# Fitting a minibinder to a strand and its flanking helices

This site on an SDR family NAD(P)-dependent oxidoreductase posed a mixed chemical problem. A strand offered backbone groups that need hydrogen-bond partners, while nearby helices presented greasy side chains interspersed with polar and charged ones.

Target sequence: MLPRQRGSLFFTGASGSLRGRANFAHFASAKAGLRNLAQSLAREFGPQGLHIAHFIIDGVIDGQMIRERFPEFVERMGADGALKPDAIAQTVFHIHQQHPSAWSHEVDLRPFKENW

Starting minibinder, 93 residues: GPLPTKIKVVNKAEAHAMLEEMMKDPLMRRILRTLREKGISPEEFKAILKRAINAGLFVLLLINPIDEEDEDADDEEVATGLRTVSFVVDDAN

In silico complex, binder last:
């Protein structure tokens, strides 16, 4: 019997690449909690045909708000120094389309200019 | 060409609103029912996601194939065969 739904549920957040937040402990705790949630959901729902994955985004996302508020920062990162939302979307959709015998669970996304 | 899914870049208030809409999705409701049976309340689940949104970490993408009979599907959903909820929190503060 085939599963009725073959949806995907993916998690991660934009990284804290704009440093200066006063409460870094909350950032680290939220990151760990989200990762654990994704793993638990994958164990529970993966066998039912739901693709659960966790994306680790290591870089600044090139959104309209950051371009409007911090244009000089975006310029200093240079060409393709920040993640393009459409590029993220292309990868996310590719992961959604993976054959169920070879799903990704944890995927790192980063601009090529980011140091490891 | 246009992508079947798009990542919306939103502020925290918009992300919280999108989380509330996601909590009503039939797929998400099925997940929440199972989690409750295993001792994880919907409130606990939502608290984890709210904490992630407040930390600026949250990219949520729910990709749910739609039936051809879905009367609520918009033009983009009909064209792709998918209903998506996807966003990234842009915390520039």
């Amino acid at each position: 019997m085939l599963p009725r739904q073959r949806g995907s549920l993916f998690f991660t957040g934009a990284s804290g690449s704009l440093r200066g937040r006063a409460n870094f402990a909350h950032f680290a705790s939220a990151k760990a909690g989200l990762r654990n949630l994704a793993q638990s959901l994958a164990r529970e729902f993966g066998p039912q045909g739901l693709h659960i994955a966790h994306f680790i985004i290591d870089g600044v996302i090139d959104g309209q708000m950051i371009r409007e508020r911090f244009p000089e920062f975006v310029e200093r990162m240079g060409a393709d120094g920040a993640l393009k939302p459409d590029a993220i979307a292309q990868t996310v959709f590719h992961i959604h389309q993976q054959h169920p015998s070879a799903w990704s669970h944890e995927v790192d996304l980063r601009p090529f200019k980011e140091n490891w | 060409g246009p992508l079947p899914t798009k990542i919306k870049v939103v502020n925290k208030a918009e992300a919280h609103a999108m989380l509330e809409e996601m909590m009503k999705d039939p797929l998400m409701r099925r997940i929440l029912r199972t989690l409750r049976e295993k001792g994880i309340s919907p409130e606990e689940f939502k608290a984890i996601l709210k904490r992630a949104i407040n930390a600026g970490l949250f990219v949520l993408l729910l990709i749910n194939p739609i039936d051809e009979e879905d009367e609520d599907a918009d033009d983009e959903e009909v064209a792709t065969g998918l209903r998506t909820v996807s966003f990234v929190v842009d915390d520039a503060n």

All structures and outcomes were computed rather than measured, with each effect resting on a model's assessment of the predicted interface. Each mutant was built on the current lead, initially the starting design, and its changes were carried forward only if it ranked higher.

## The paired strand and its surroundings

Given Leu3Glu, Ala55Leu, Leu61Phe and Val88Ser, the model expected diminished binding. Binder residue 61 lost its backbone hydrogen bond to target Phe10, while the polar replacements at 3 and 88 gave up contacts with the target's Ala89 region and Ile61, respectively. Any of these losses could have contributed.

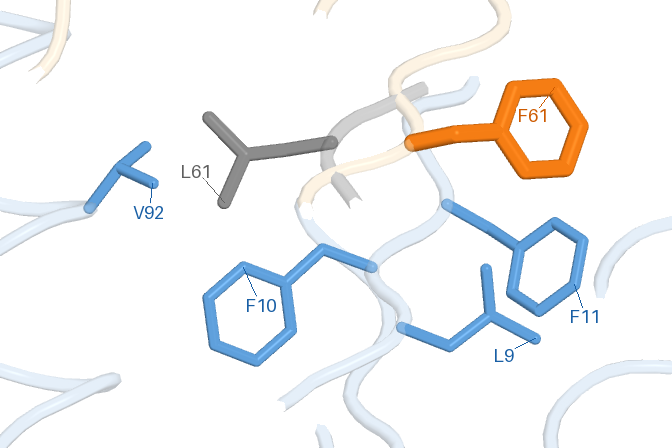
Leu61Phe near target Leu9, Phe10, Phe11 and Val92, with the old side chain gray, the new one orange and target residues blue. In every panel, a dashed line is a polar contact in that particular model; the text follows the consensus of the predictions, so the two can differ.

The Lys38Ile, Ile48Val, Leu82Tyr and Asp91Glu mutant's predicted engagement with the target faded. Isoleucine could not replace the salt bridge from binder Lys38 to target Glu44. That plausibly outweighed the new packing of binder Tyr82 against target Phe93 and His96, although no change was isolated.

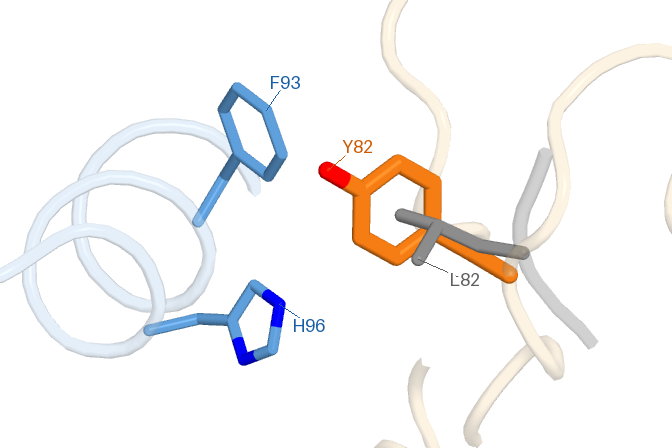
Leu82Tyr beside target Phe93 and His96.

The binder with Arg51Ser, Leu57Gly, Leu61His and Val88Ile was predicted to match the current lead. Binder position 57 traded contacts with target Phe27, Ala30 and Lys31 for a backbone hydrogen bond to target Ala14, so gains and losses may have cancelled.

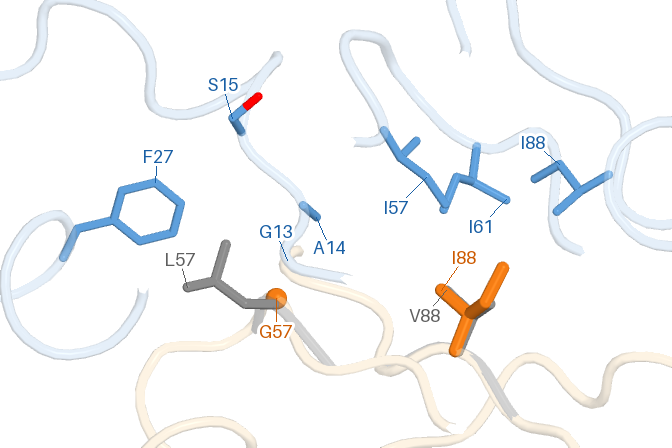
Leu57Gly and Val88Ile among target Ala14, Phe27, Ile61 and Ile88.

When the binder took on Leu61His alone, the result was no change in modelled binding. Like leucine, histidine lay against target Phe10 and Val92 and preserved the backbone bond to Phe10, suggesting that this position tolerated some polarity.

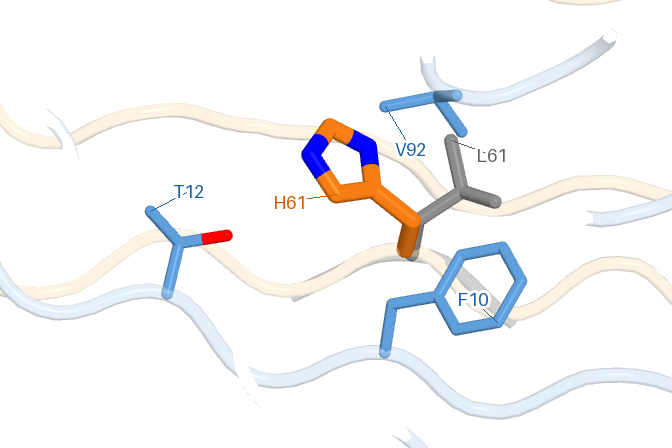
Leu61His with target Phe10, Thr12 and Val92.

## The N-terminal loop and the hydrophobic contacts

The Pro4Ile, Asn11Thr, Leu49Arg and Val89Ala mutant was a far worse predicted binder than the current lead. The model could not place it reliably, leaving no new contacts to interpret. Binder Pro4 had rested on target Phe93 and binder Leu49 on target Phe11. Putting arginine's charge beside that second ring was one possible cause.

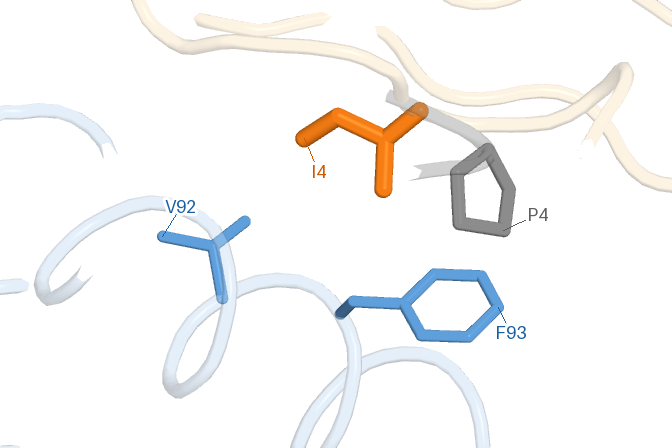
Pro4Ile near target Val92 and Phe93.

For Val88Ile alone, the prediction was no change in affinity. The longer side chain kept its contact with target Ile61 and also reached target Ile88, but the extra methyl group apparently added little.

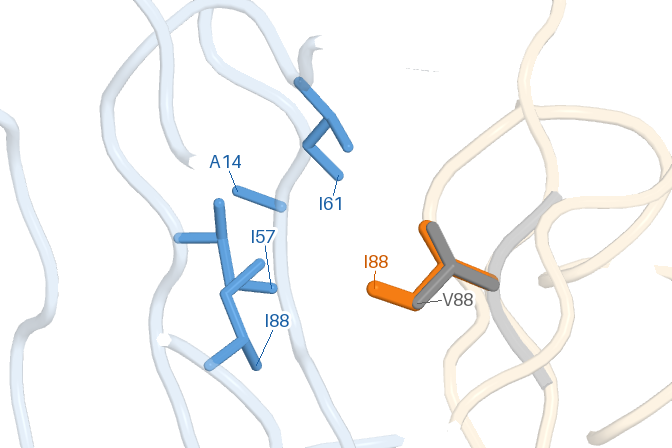
Val88Ile with target Ala14, Ile57, Ile61 and Ile88.

Given Thr5Asn, the model expected weaker binding. Threonine had only brushed target Ala89 and Phe93, and asparagine made no lasting contact. Binder Val88 also parted from target Ile61. Perhaps a β-branched residue helped seat the loop, but such light contacts did not fully explain the loss.

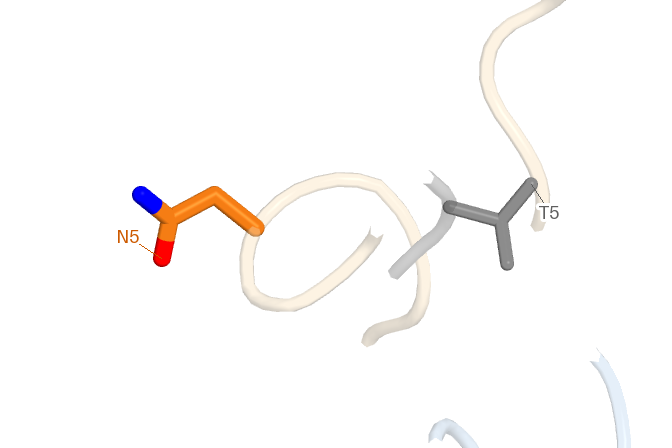
Thr5Asn, with the old binder laid onto the new pose and no target residue close enough to draw.

The Leu3His mutant's modelled engagement remained steady. Histidine kept leucine's contacts with target Ala89 and Gln90 and exchanged target Asp86 for Phe93. This partly polar stretch of helix seemed to accept either side chain.

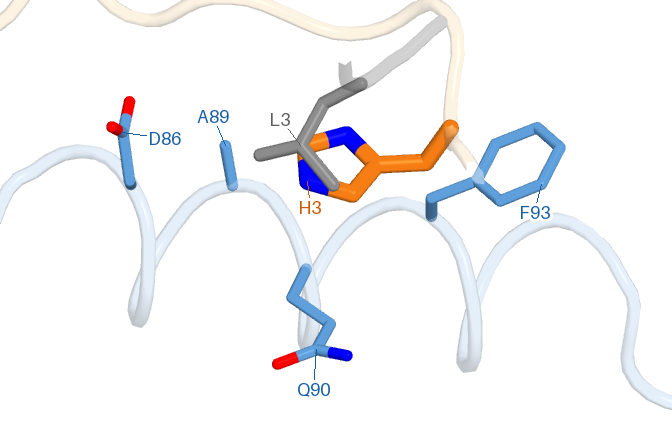
Leu3His beside target Asp86, Ala89, Gln90 and Phe93.

## The second strand and third helix of the binder

The binder with Thr5Val, Ala52Phe, Leu60Met and Leu61His was predicted to outbind the current lead, and it took over with all four changes. Binder Val5, shaped like threonine but nonpolar, settled against target Phe93. Binder Phe52 spread across target Ala30, Gly33 and Leu34, where alanine had reached only Leu34, and the two small residues probably left room for its ring.

Binder Met60 kept leucine's contacts with target Leu9 and Phe11, and binder His61 now hydrogen-bonded to target Thr12. Since Leu61His alone had been neutral, the gain presumably needed at least one of the other changes.

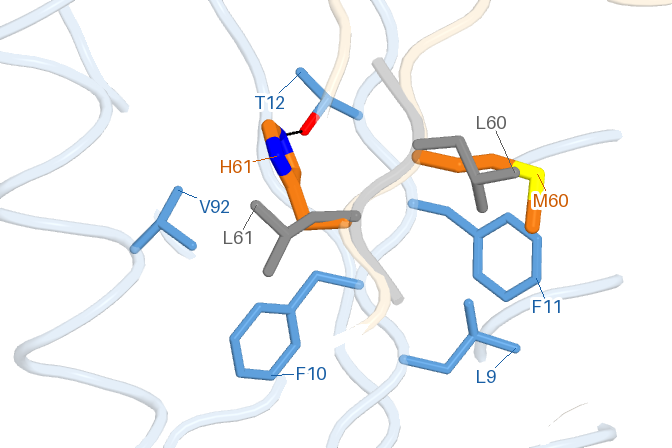
Leu61His and Leu60Met with target Leu9, Phe10, Phe11, Thr12 and Val92.

When this lead took on His61Asn, computed binding did not change. Asparagine lost the hydrogen bond to target Thr12 but retained the backbone pairing and the contacts with target Phe10 and Val92. The Thr12 bond therefore looked dispensable.

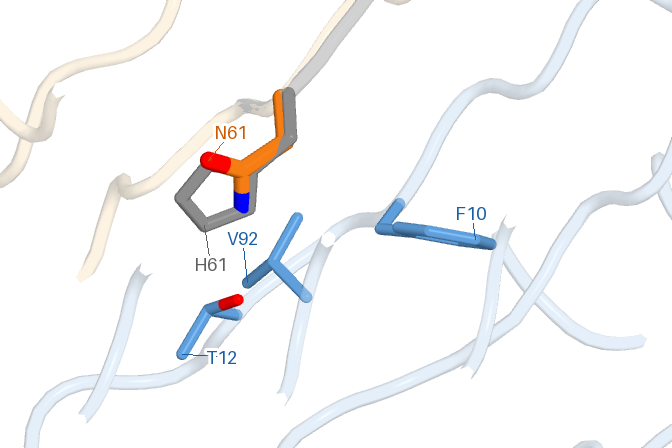
His61Asn beside target Phe10, Thr12 and Val92.

The Pro4Val, Leu49Ile, Ala55Ser and Leu57Phe mutant was modelled as a worse binder than the current lead. Binder Leu57 had nestled against target Phe27, Ala30 and Lys31, whereas phenylalanine only grazed Phe27 and the target strand. Binder Arg30 also lost its hydrogen bond to the backbone of target Gln48. The rigid ring may have fitted poorly, though it was not tested alone.

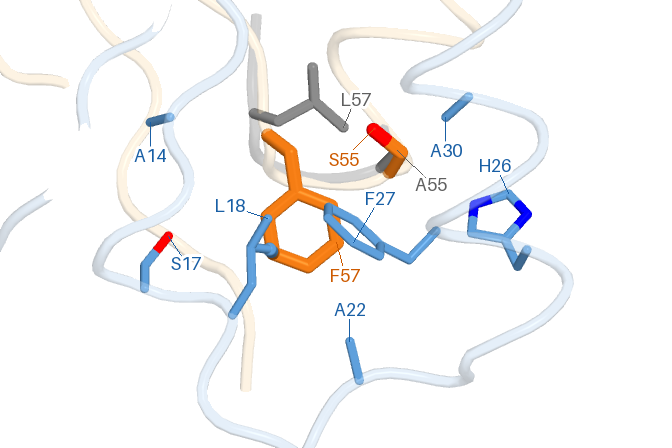
Leu57Phe and Ala55Ser near target Ala14, His26, Phe27 and Ala30.

For Arg30Leu, Phe45Trp, Leu57Trp and Val59Trp, the prediction was a loss of affinity. Binder Trp59 kept the backbone bond to target Thr12 and reached target Ile57, Ile61 and Ile88. However, leucine could not reproduce arginine's bond to target Gln48, and binder Leu35 left target Leu41. The added aromatic bulk apparently did not compensate.

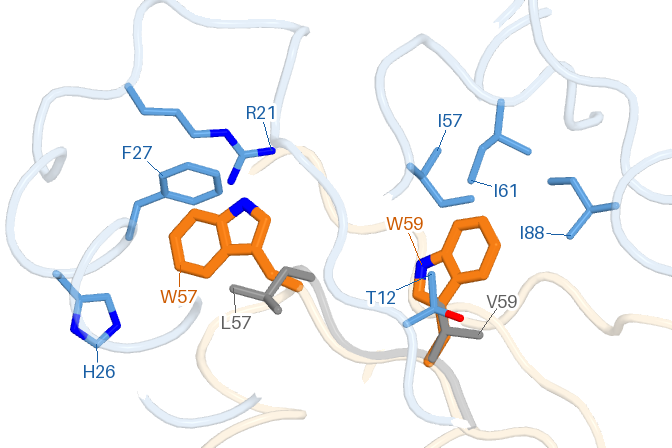
Leu57Trp and Val59Trp among target Thr12, Phe27, Ile57, Ile61 and Ile88.

Given Phe52Tyr, the model expected unaltered binding. The ring covered the same patch, and tyrosine added hydrogen bonds to the backbone of target Gly33 and Leu34. These may merely have repaid the cost of taking a hydroxyl out of water.

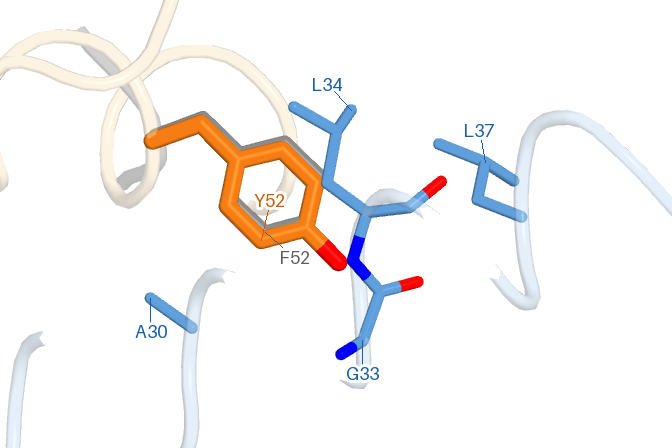
Phe52Tyr with target Ala30, Gly33, Leu34 and Leu37.

## The flanks of the paired strand

The Val9Phe, Ile31Phe, Met60Phe and Ile63His mutant's predicted engagement fell sharply. Binder His63 kept the backbone bond to target Ser8 but lost isoleucine's contacts with target Phe10 and His96. Binder Phe60 no longer reached target Leu9, and binder Leu27 left target Gly7 and Leu50. Although binder Phe31 gained neighbours, three new rings may have disturbed how the surfaces met.

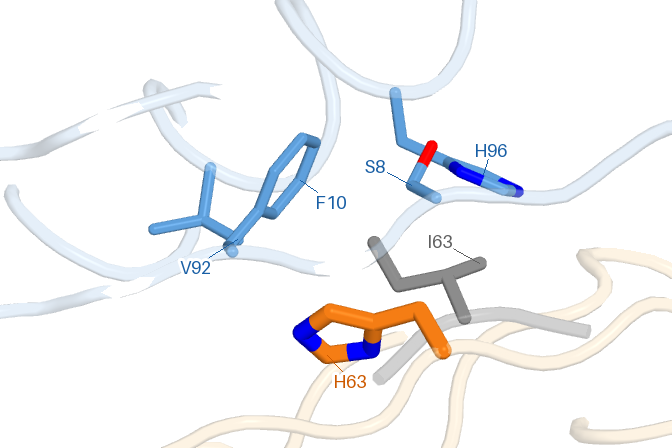
Ile63His near target Ser8, Phe10, Val92 and His96.

The binder with Ile7Tyr, Val9Trp, Phe45Leu and Phe58Asn underperformed the current lead in the model. Binder Phe58 had lain against target Phe11 and Leu34, a greasy patch that the small, polar asparagine largely vacated. Binder Leu45 also fell short of target Leu41. These losses probably outweighed the wider reach of binder Trp9.

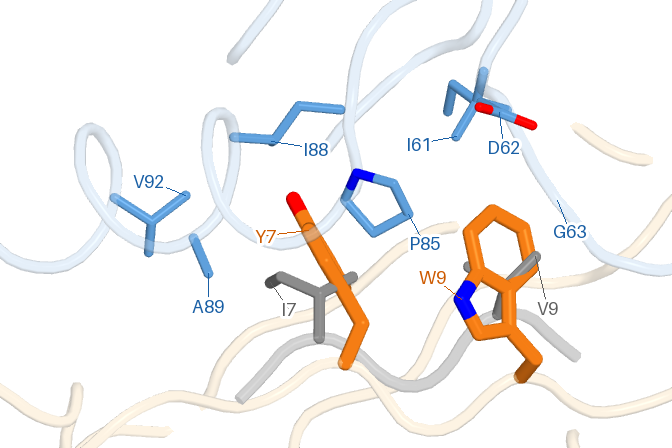
Ile7Tyr and Val9Trp with target Ile61, Gly63, Pro85, Ile88 and Ala89.

When the binder took on Pro65Asp, predicted binding stayed level. Proline had leaned on target Arg6 and Gly7, while aspartate only skimmed target Arg6 and His96, forming no salt bridge. This end of the strand seemed to contribute little.

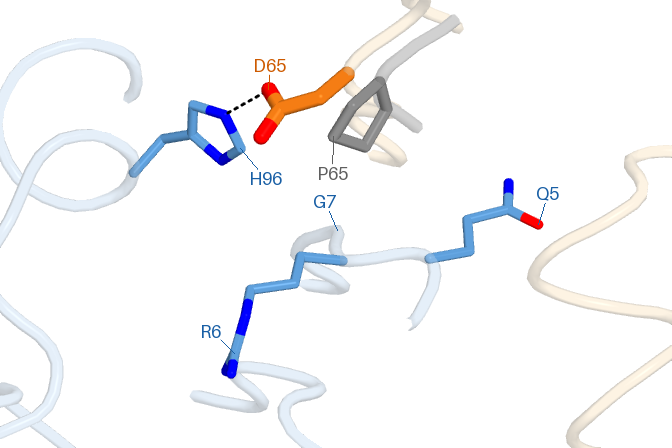
Pro65Asp beside target Gln5, Arg6, Gly7 and His96.

The Ile7Trp, Arg30Lys, Leu62Ile and Ile63Leu mutant was a poorer computed binder than the current lead. Binder Trp7 touched more of the target, but binder Ile62 drew back from target Leu9. Lysine preserved the charge at binder position 30 yet lost the bond to target Gln48 and the contact with target Leu50, hinting that arginine's reach and shape mattered.

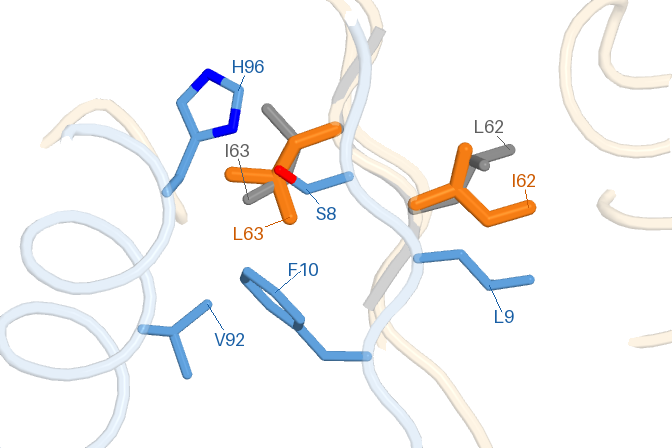
Ile63Leu and Leu62Ile with target Ser8, Leu9, Phe10, Val92 and His96.

## Around target Thr12

For Val59Gly, the prediction was a gain of affinity, and this mutant became the current lead. Glycine gave up valine's side-chain contact with target Thr12 while keeping the backbone hydrogen bond, and binder Ile63 gained contact with target Ser8. Glycine usually destabilizes a strand, but here removing a branched side chain may have let the paired strands settle more comfortably.

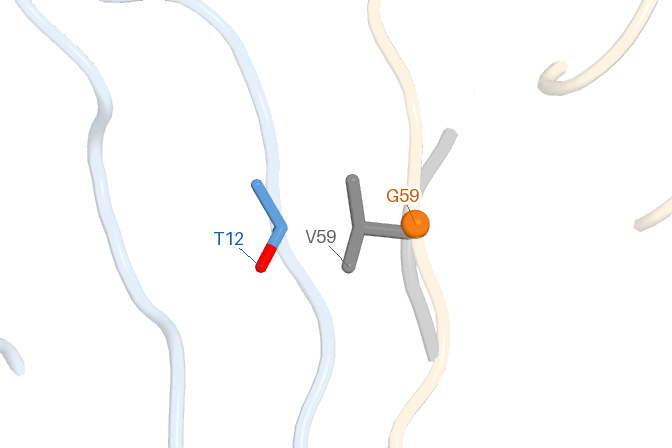
Val59Gly beside target Thr12.

Given Arg30Leu, Leu49Lys, His61Tyr and Ala92Thr, the model expected diminished binding. Binder Tyr61 preserved histidine's interactions, so the cause probably lay elsewhere. Binder Leu30 again lacked the bond to target Gln48, and binder Lys49 lost leucine's light touch on the nonpolar target residues Phe11 and Leu37.

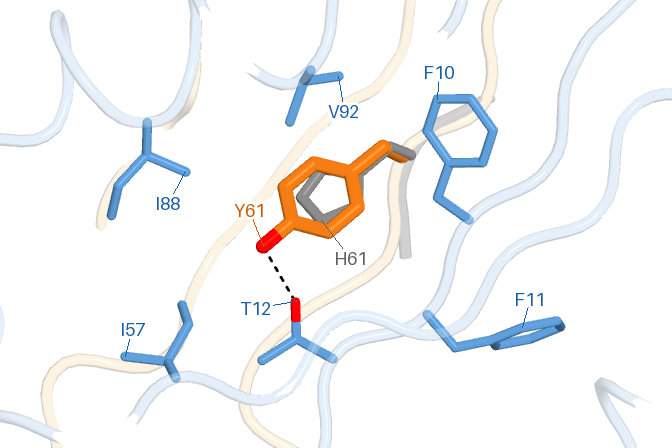
His61Tyr among target Phe10, Phe11, Thr12 and Val92.

## The whole interface

The best design carried Thr5Val, Ala52Phe, Val59Gly, Leu60Met and Leu61His. Its interface was confidently modelled, and its predicted binding was far better than that of the starting design.

Final sequence: GPLPVKIKVVNKAEAHAMLEEMMKDPLMRRILRTLREKGISPEEFKAILKRFINAGLFGMHLINPIDEEDEDADDEEVATGLRTVSFVVDDAN

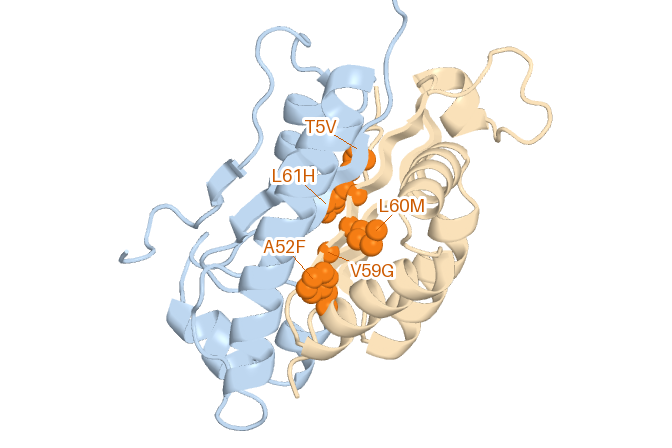
The final complex, with the target pale blue, the binder pale orange and side chains that differ from the start as orange spheres.

The predictions favored a binder strand whose residues 59, 61 and 63 paired through their backbones with target Thr12, Phe10 and Ser8. Glycine was preferred to valine at 59, the only gain traced to a single change, while 61 accepted leucine, histidine or asparagine.

Around that strand, the favored binder placed valine at 5 against target Phe93, an aromatic ring at 52 over target Gly33, and phenylalanines at 45 and 58 against the target's helical leucines. Binder Met60, Leu62 and Ile63 supplied further nonpolar cover. Binder Arg30 and Lys38 provided polar links to target Gln48 and Glu44. Most of these preferences were inferred from grouped changes.

The predictions argued against asparagine at binder position 5 and, less directly, against charge at 49, a small polar residue at 58, or the loss of either polar link. They also disfavored the mutants with large aromatics at 7, 9 or 59, even though those rings touched more of the target.